Fitting an antibody to a DUF2384 domain-containing protein

How do you bind a surface where arginines and acidic side chains sit among hydrophobic patches and exposed backbone? A charge that suits one neighbour may repel the next, and a greasy side chain helps only where it fits. That is the problem posed by our target, a DUF2384 domain-containing protein from Microbacteriaceae, of which this sequence may be a single domain.

The target: MDVVEYGSWRRAGDEARELTIAQIATRRREVLGVRLVAYIGGEGTTSVVGAWVEGRAVPSADSDARLRTAFHALGILLERWDAVTIQSWFKGMNPLLGDVSPSRFLRERAPEAASDVLVAARFAMIS

The starting antibody Fv: VH: QVKLQQSGAEFVKAGASVKLSCKTSGYDFDMRNIHWVKQSPGQGLEWIGEIDLIFDNINYNQKFKGKATLTVDKSSSTAYMHLNSLTSEDSAVYYCTSLTYSSSSWGQGTTVTVSS VL: DIELTQSPLSLPVSLGDQASISCTSSQSFGLFISLNLRHWYLQKPGQSPKLLIYTTSKRASGVPDRFSGSGSGTDFTLKISRVEAADLGIYFCSQSPGIPYTFGGGTKLEIK

In silico complex, binder last:
Amino acid sequence: MDVVEYGSWRRAGDEARELTIAQIATRRREVLGVRLVAYIGGEGTTSVVGAWVEGRAVPSADSDARLRTAFHALGILLERWDAVTIQSWFKGMNPLLGDVSPSRFLRERAPEAASDVLVAARFAMIS
Amino acid sequence: QVKLQQSGAEFVKAGASVKLSCKTSGYDFDMRNIHWVKQSPGQGLEWIGEIDLIFDNINYNQKFKGKATLTVDKSSSTAYMHLNSLTSEDSAVYYCTSLTYSSSSWGQGTTVTVSS
Amino acid sequence: DIELTQSPLSLPVSLGDQASISCTSSQSFGLFISLNLRHWYLQKPGQSPKLLIYTTSKRASGVPDRFSGSGSGTDFTLKISRVEAADLGIYFCSQSPGIPYTFGGGTKLEIK
Repeated sequence: MDVVEYGSWRRAGDEARELTIAQIATRRREVLGVRLVAYIGGEGTTSVVGAWVEGRAVPSADSDARLRTAFHALGILLERWDAVTIQSWFKGMNPLLGDVSPSRFLRERAPEAASDVLVAARFAMIS
Repeated sequence: QVKLQQSGAEFVKAGASVKLSCKTSGYDFDMRNIHWVKQSPGQGLEWIGEIDLIFDNINYNQKFKGKATLTVDKSSSTAYMHLNSLTSEDSAVYYCTSLTYSSSSWGQGTTVTVSS
Repeated sequence: DIELTQSPLSLPVSLGDQASISCTSSQSFGLFISLNLRHWYLQKPGQSPKLLIYTTSKRASGVPDRFSGSGSGTDFTLKISRVEAADLGIYFCSQSPGIPYTFGGGTKLEIK
């Protein structure tokens, strides 16, 4: 059975594609926290998030793609869940992701594979 | 720029314990997992475990549960591995390493020699 | 555990030869085929292992283009198009992030 795409999920996908990383970091930092944002992006320091917000640096293409996927997943999960629950989901082991967390999956995979996190997020919303 | 400095060689008797150290620099200490790897004579590599500092999670290879204990001291950016009840089978080179998607940084290795 | 079987265990070559090393995993990685990453390391005499190839085919920073990786399914291969003296040592395949992380048994690349 094909997953029906809801309007809010399409809007989350559109925002993840269209916003700058500075806008993404600014709008979602309070939900995920600076440390998780830097971790998902594959960065070695948390100060880099401030640099992105202030326009003093741009993320690598890989960091950009990872963060946009995380932002997209976040938008899907906000349909039903509050920030605390979403953070727990990003940090908790996920069977659809080979028993690693979505955060670790995003950090440690090629950005092209990150779409599996969106599948997992959509599954969480239907279950 | 990421650098891992390991402690010096250990010469210990069977039954003793040893605590190996791995001091890191060049990144925020909690932004990378620290892994430990054993290289046995004959050059086989075995993963011992990792500390995931973001999530305060430690994963062990089941083979090394009870043998190795992984800890950190965040204030000194240092990871530790404690090996207990040493036998001659524990004689090896032990590496700490920080692995990412596209890079690896390895310490220089610490040789542990266990005598009877 | 995901076991990695390397072949050959010893690979004598002349300088300038092409070399090929294979690695086979004991398990398929499930419906989400991105779950397992496959890597190659070189350990030169007296040194720590160094990453050469990550994610099957991508070269780590500073690795010459004479190194290439390929693979699909359970099999992956490292090729060296023209072996140089600096390439001698022991090659390990590995997989992550399946726990435990595992390594192949090693292939010693050495001069005939």

Every structure here is a computer prediction, and every outcome is calculated from the modelled interface rather than measured. Residues labelled heavy or light belong to the antibody, numbered sequentially along each chain; all others belong to the target. Each design is compared with the parent, the best design so far.

1. We begin in CDR-L3 with light Tyr101→Lys, where the tyrosine hydrogen-bonds to Arg104. Predicted affinity decreases sharply. The complex can no longer be modelled reliably, perhaps because a positive charge now faces an arginine.

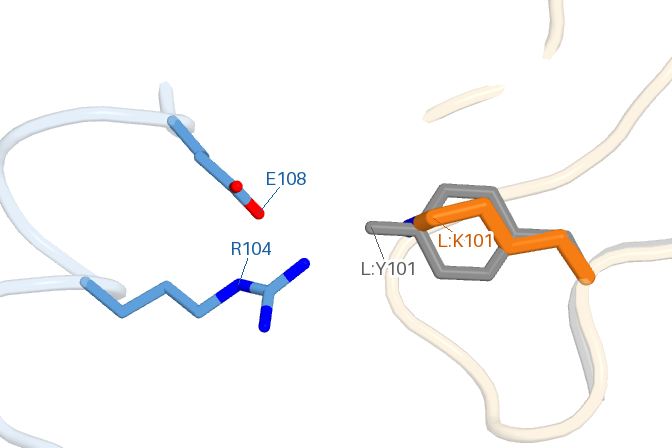
Light Tyr101→Lys near Arg104 and Glu108, with the old side chain gray, the new one orange and target residues blue. Only one of the repeated predictions is pictured each time, with dashes for its possible hydrogen bonds; some don't hold up in repeat predictions, and the text doesn't count them.

2. Light Tyr101→Arg replaces the same partner of Arg104. Again there is a large decrease in predicted affinity, and no dependable structure. Both results suggest that Arg104 favors a neutral hydrogen-bond partner over another cation.

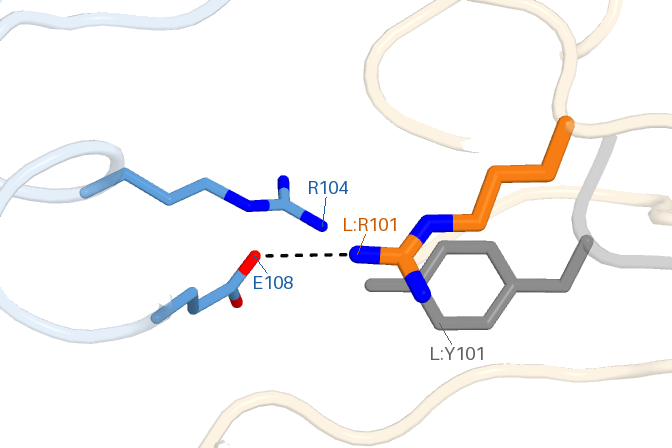
Light Tyr101→Arg near Arg104 and Glu108.

3. Next come heavy Ile54→Phe, Asn57→Arg and Tyr101→Arg. In CDR-H2, the isoleucine lies against Arg35 and Tyr39, and the asparagine has no lasting contact; the CDR-H3 tyrosine touches Glu108, Arg109 and Ala110. Predicted affinity increases, making this the parent. Heavy Phe54 adds Leu36, heavy Arg57 grazes Lys91 and Met93, and heavy Arg101 forms salt bridges with Asp62 and Glu112, despite nearby Arg66. Extra hydrophobic contact and charge pairing could both contribute.

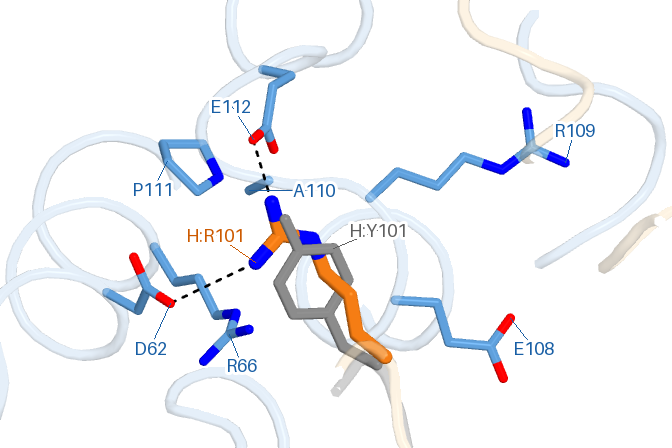
Heavy Tyr101→Arg among Asp62, Arg66, Glu108, Arg109 and Glu112.

4. Heavy Asp28→Glu comes with heavy Phe54→Ile. The CDR-H1 aspartate touches Thr45 and hydrogen-bonds to the backbone of Gly44 and Thr46; the phenylalanine covers Arg35, Leu36 and Tyr39. Predicted affinity decreases steeply, with no trustworthy binding mode. The starting design accommodates isoleucine here, so suspicion falls on the longer glutamate, though it is not tested alone.

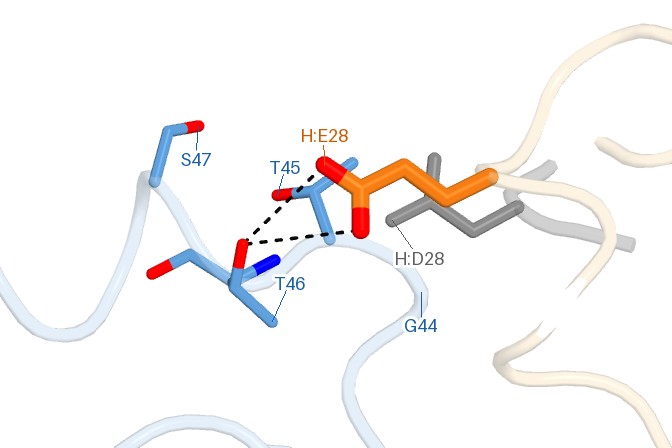
Heavy Asp28→Glu beside Gly44, Thr45 and Thr46.

5. Heavy Leu99→Arg changes a CDR-H3 residue with no consistent target contact. The result is an increase in predicted affinity, and a new parent. The arginine makes no lasting contact either, but light Phe29 now meets Gly98 and light Pro97 meets Val100, while heavy Asp28 loses Thr45 and Thr46. Any benefit appears indirect.

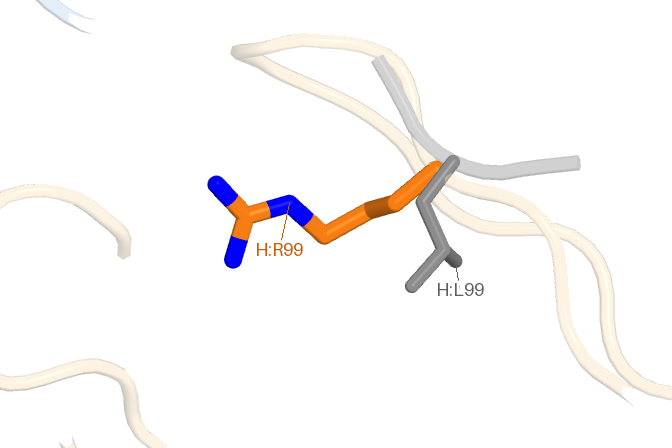
Heavy Leu99→Arg, with no target residue close enough to draw.

6. Now take light Leu35→Phe in CDR-L1, where leucine rests against Leu97, Gly98 and Phe105. Predicted affinity decreases greatly. The ring keeps those partners, but light Phe32 loses Val119 and light Ser34 loses its backbone hydrogen bond to Arg109. The added bulk probably displaces its neighbours.

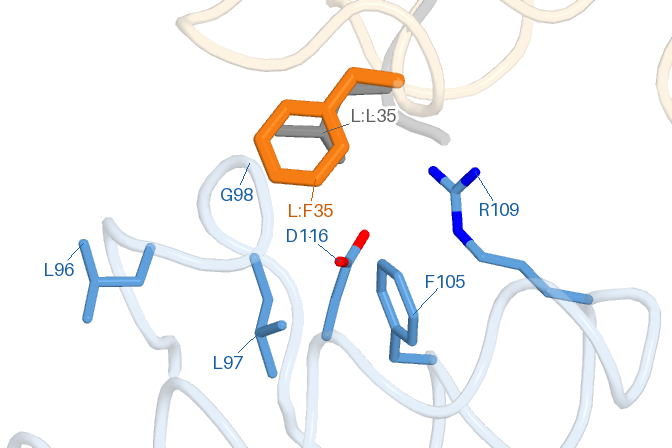
Light Leu35→Phe near Leu97, Gly98, Phe105 and Arg109.

7. Light Leu35→Val alters the same leucine, together with light Ile33→Leu at a position without regular contacts. Here predicted affinity increases, and both edits enter the parent. Valine gives up Phe105, keeps Leu97 and Gly98, and gains a backbone hydrogen bond to Arg109. Meanwhile heavy Arg101 trades Asp62 for Glu43. A compact side chain may seat the loop better, although light Leu33, still out of contact, could also matter.

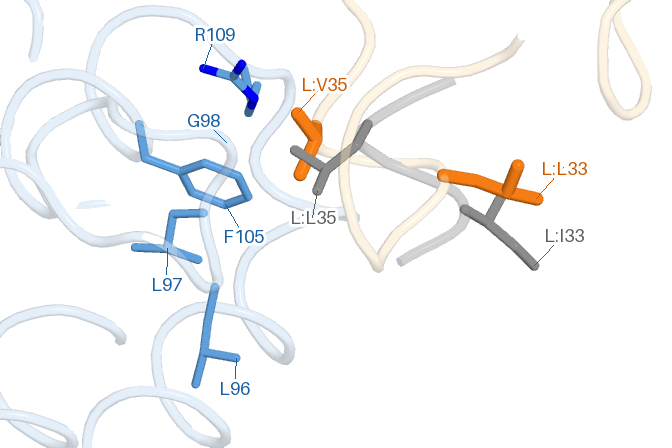
Light Leu35→Val and Ile33→Leu near Leu97, Gly98, Phe105 and Arg109.

8. Heavy Phe55→Leu and light Phe29→Gly remove two rings, the first touching Tyr39 and Lys91, the second Gly98. Predicted affinity decreases. The leucine touches Lys91 and Arg104, while the glycine loses contact. A looser CDR-L1 is one plausible cause, but the edits are not separated.

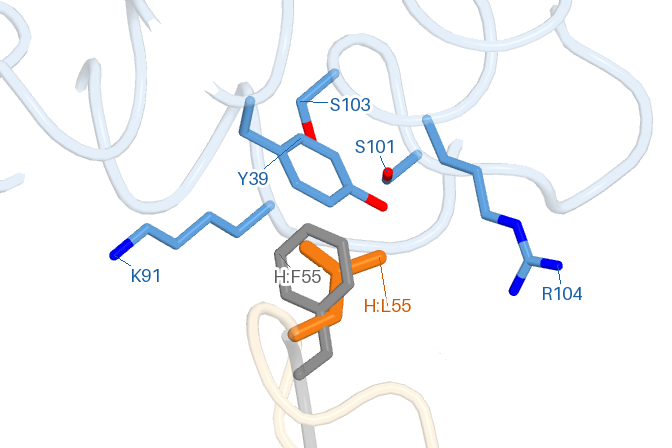
Heavy Phe55→Leu near Tyr39, Lys91 and Arg104.

9. Consider heavy Asp28→Asn with light Lys58→Asn. The aspartate bonds to Gly44 backbone to backbone, and the CDR-L2 lysine touches Ala110. A large decrease in predicted affinity follows. Heavy Asn28 still bonds to Gly44, light Asn58 only brushes Glu112, and the hydrogen bond from light Ser34 to Arg109 disappears. Losing either charge might be responsible.

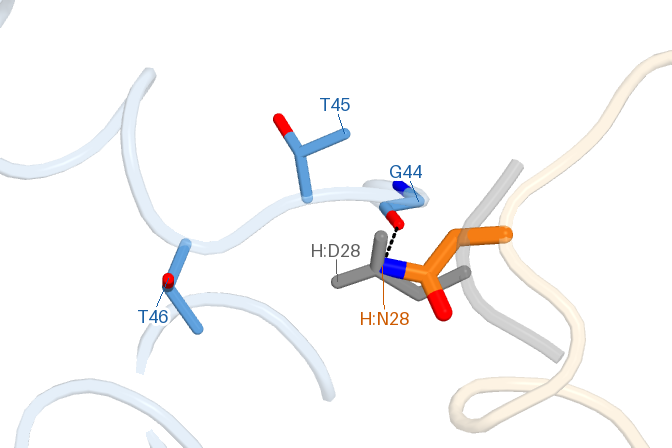
Heavy Asp28→Asn beside Gly44, Thr45 and Thr46.

10. Heavy Arg101→Tyr joins light Leu37→Val. The arginine touches Gly42 and pairs with Glu43; the leucine lies along Glu108 and Arg109. Predicted affinity decreases markedly. Tyrosine contacts Arg66 and the stretch from Glu108 to Ala110, but cannot form a salt bridge. Valine reaches only Arg109, and light Ser34 lets go of Arg109 and Ala113, so both edits may cost something.

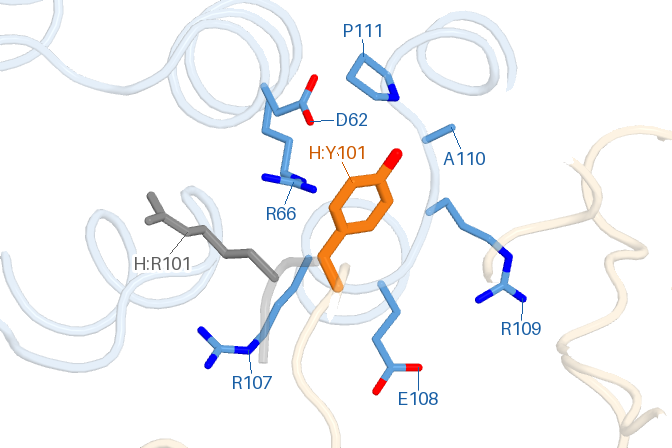
Heavy Arg101→Tyr near Asp62, Arg66, Glu108 and Arg109.

11. With light Phe29→Trp and Phe32→Tyr, we change the ring on Gly98 and the ring spanning Leu96, Leu97, Asp116 and Val119. Predicted affinity decreases substantially. Tryptophan finds no stable partner, and tyrosine retains only Leu96. Added bulk and a hydroxyl may fit poorly on this largely hydrophobic surface.

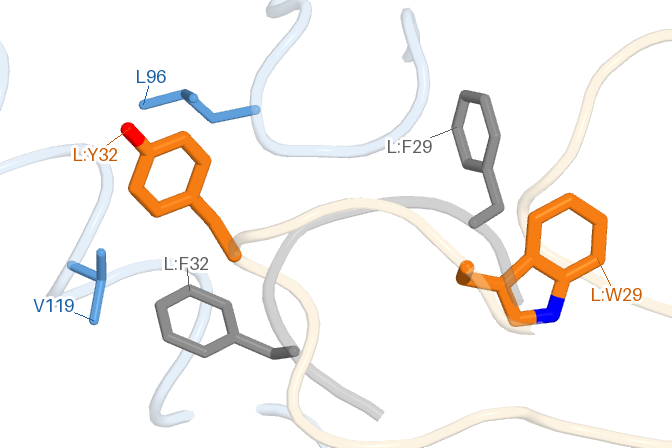
Light Phe32→Tyr and Phe29→Trp with Leu96 and Val119, the old binder overlaid on the new pose.

12. Heavy Arg101→Leu accompanies light Thr55→Leu and Pro97→Phe. The old residues contact Gly42 and Glu43, Ala110, and Val100, respectively. For this design, predicted affinity decreases. Heavy Leu101 touches Arg66, while light Leu55 and Phe97 merely skim Glu108 and Arg109. The greasy replacements seem to gain too little to repay the lost salt bridge and contacts.

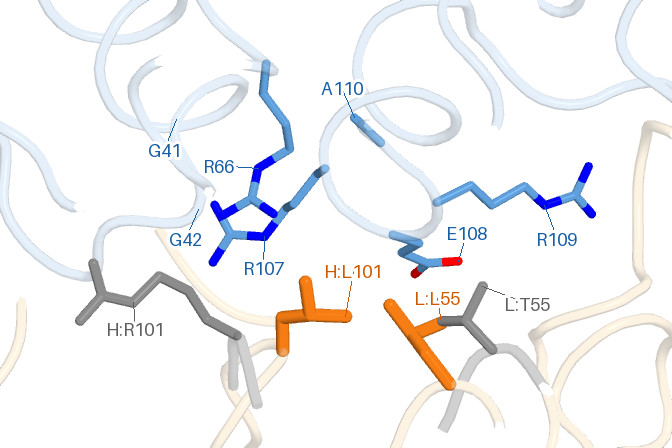
Heavy Arg101→Leu and light Thr55→Leu near Gly42, Arg66, Glu108 and Ala110.

13. Heavy Met31→Asn is combined with light Phe32→Tyr. The CDR-H1 methionine lies against Ala38, Tyr39 and Gly44, with a backbone hydrogen bond to Arg107; the phenylalanine covers the Leu96 patch. Predicted affinity decreases sharply, and the antibody's placement becomes uncertain. Design 11 still yields a defined complex with this tyrosine, hinting that the short, polar asparagine does further harm.

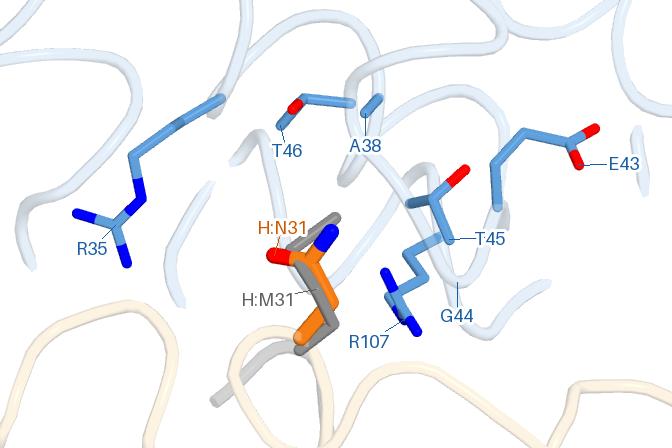
Heavy Met31→Asn near Arg35, Ala38, Gly44 and Arg107.

14. Back in CDR-L1, we have light Gly30→Ser and Val35→Gly. The glycine has no persistent partner; the valine touches Leu97 and Gly98 and bonds to Arg109 through its backbone. We see a steep decrease in predicted affinity. Light Gly35 keeps the bond but neither other contact, and light Ser30 adds none. Light position 35 probably needs some hydrophobic volume, though the serine may also disturb the loop.

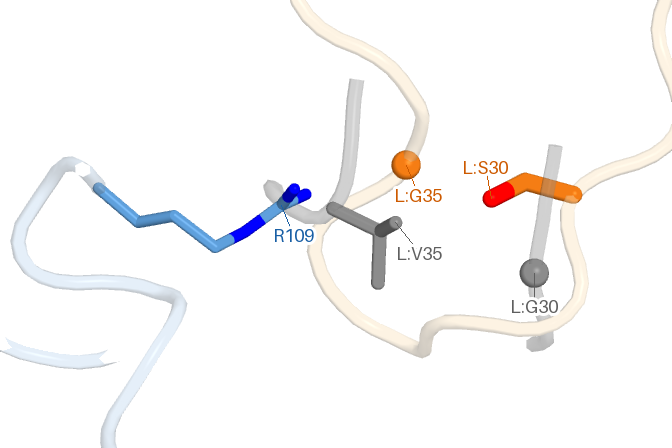
Light Val35→Gly and Gly30→Ser with Arg109, the old binder overlaid on the new pose.

15. Heavy Asp28→Gly, heavy Met31→Gln and light Phe29→Tyr come together. The two heavy residues share Gly44, methionine also reaching Ala38, Tyr39 and Arg107, while the phenylalanine touches Gly98. Predicted affinity decreases greatly. With no credible structure to inspect, we can only suspect that a more flexible, less hydrophobic CDR-H1 contributes.

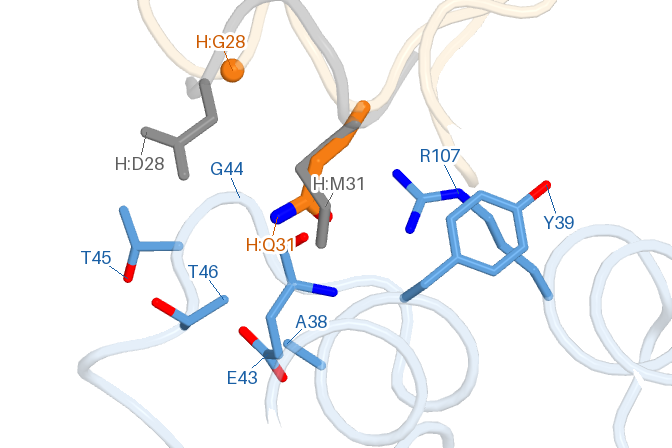
Heavy Met31→Gln and Asp28→Gly near Ala38, Tyr39, Gly44 and Arg107.

16. Heavy Phe55→Val replaces the ring on Tyr39 and Lys91, and light Ile99→Thr changes a CDR-L3 residue without sustained contact. Predicted affinity increases, so both are carried forward. Valine keeps Lys91, and threonine stays out of contact. Heavy Phe54 gains Lys91, heavy Met31 gains Arg35, and heavy Arg101 returns from Glu43 to Asp62. Valine may make room for its neighbour, but heavy Phe54 also reaches Lys91 in design 8, so that contact alone cannot explain the gain.

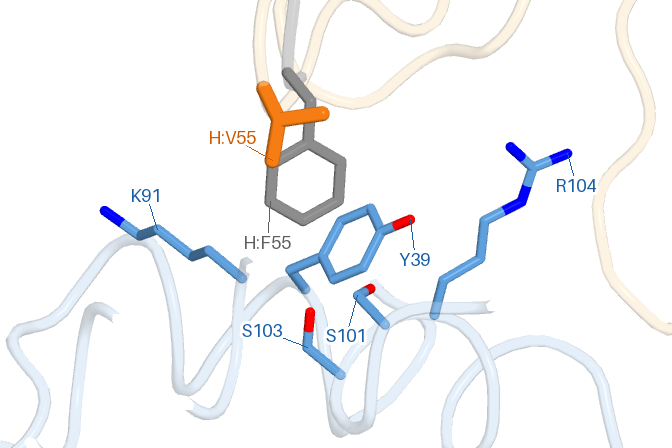
Heavy Phe55→Val near Tyr39, Lys91 and Arg104.

17. Light Phe32→Asp changes the ring lying across Leu96, Leu97, Asp116 and Val119. The decrease in predicted affinity is large. Aspartate only grazes Asp116, and light Ser34 again loses Arg109. The likely cost is abandoning hydrophobic contacts while putting one acid beside another.

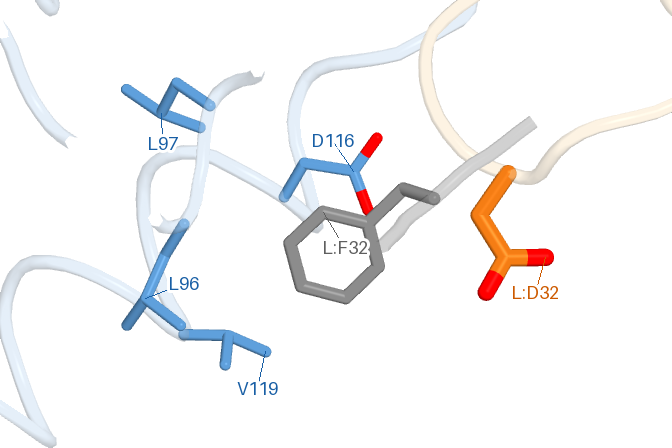
Light Phe32→Asp near Leu96, Leu97, Asp116 and Val119.

Design 16 is the best overall, with a confidently modelled interface and far higher predicted affinity than the start. It carries heavy Ile54→Phe, Phe55→Val, Asn57→Arg, Leu99→Arg and Tyr101→Arg, plus light Ile33→Leu, Leu35→Val and Ile99→Thr.

Its sequence: VH: QVKLQQSGAEFVKAGASVKLSCKTSGYDFDMRNIHWVKQSPGQGLEWIGEIDLFVDRINYNQKFKGKATLTVDKSSSTAYMHLNSLTSEDSAVYYCTSRTRSSSSWGQGTTVTVSS VL: DIELTQSPLSLPVSLGDQASISCTSSQSFGLFLSVNLRHWYLQKPGQSPKLLIYTTSKRASGVPDRFSGSGSGTDFTLKISRVEAADLGIYFCSQSPGTPYTFGGGTKLEIK

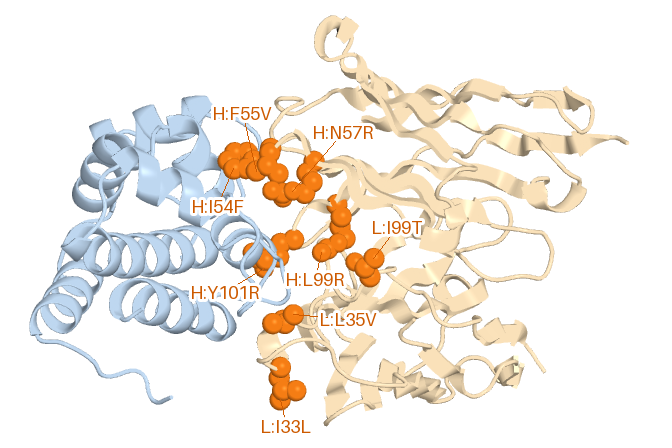
The final complex, target pale blue and binder pale orange, with side chains that differ from the start as orange spheres.

So what does this target want? In the light chain, the predictions favor Phe32 over the Leu96, Leu97 and Val119 patch, a compact hydrophobe at position 35, and Tyr101 facing Arg104. They also favor preserving light Ser34's backbone hydrogen bond to Arg109, which vanishes in many designs with lower predicted affinity.

In the heavy chain, they favor Asp28 and Met31 around Gly44, Phe54 against Leu36 and Tyr39 with a small hydrophobe beside it, and Arg101 within reach of the target's acids. These preferences come from combined edits, so each is less certain. Heavy Arg99 helps on its own, apparently indirectly. Heavy Asp30, Glu50 and Asp52 form modelled salt bridges with Arg35 and Arg104, but are never varied.

The predictions argue against a cation at light 101, an acid at light 32 and a phenylalanine at light 35. More tentatively, they discourage stripping light 35 down to glycine or putting a polar side chain in place of heavy Met31.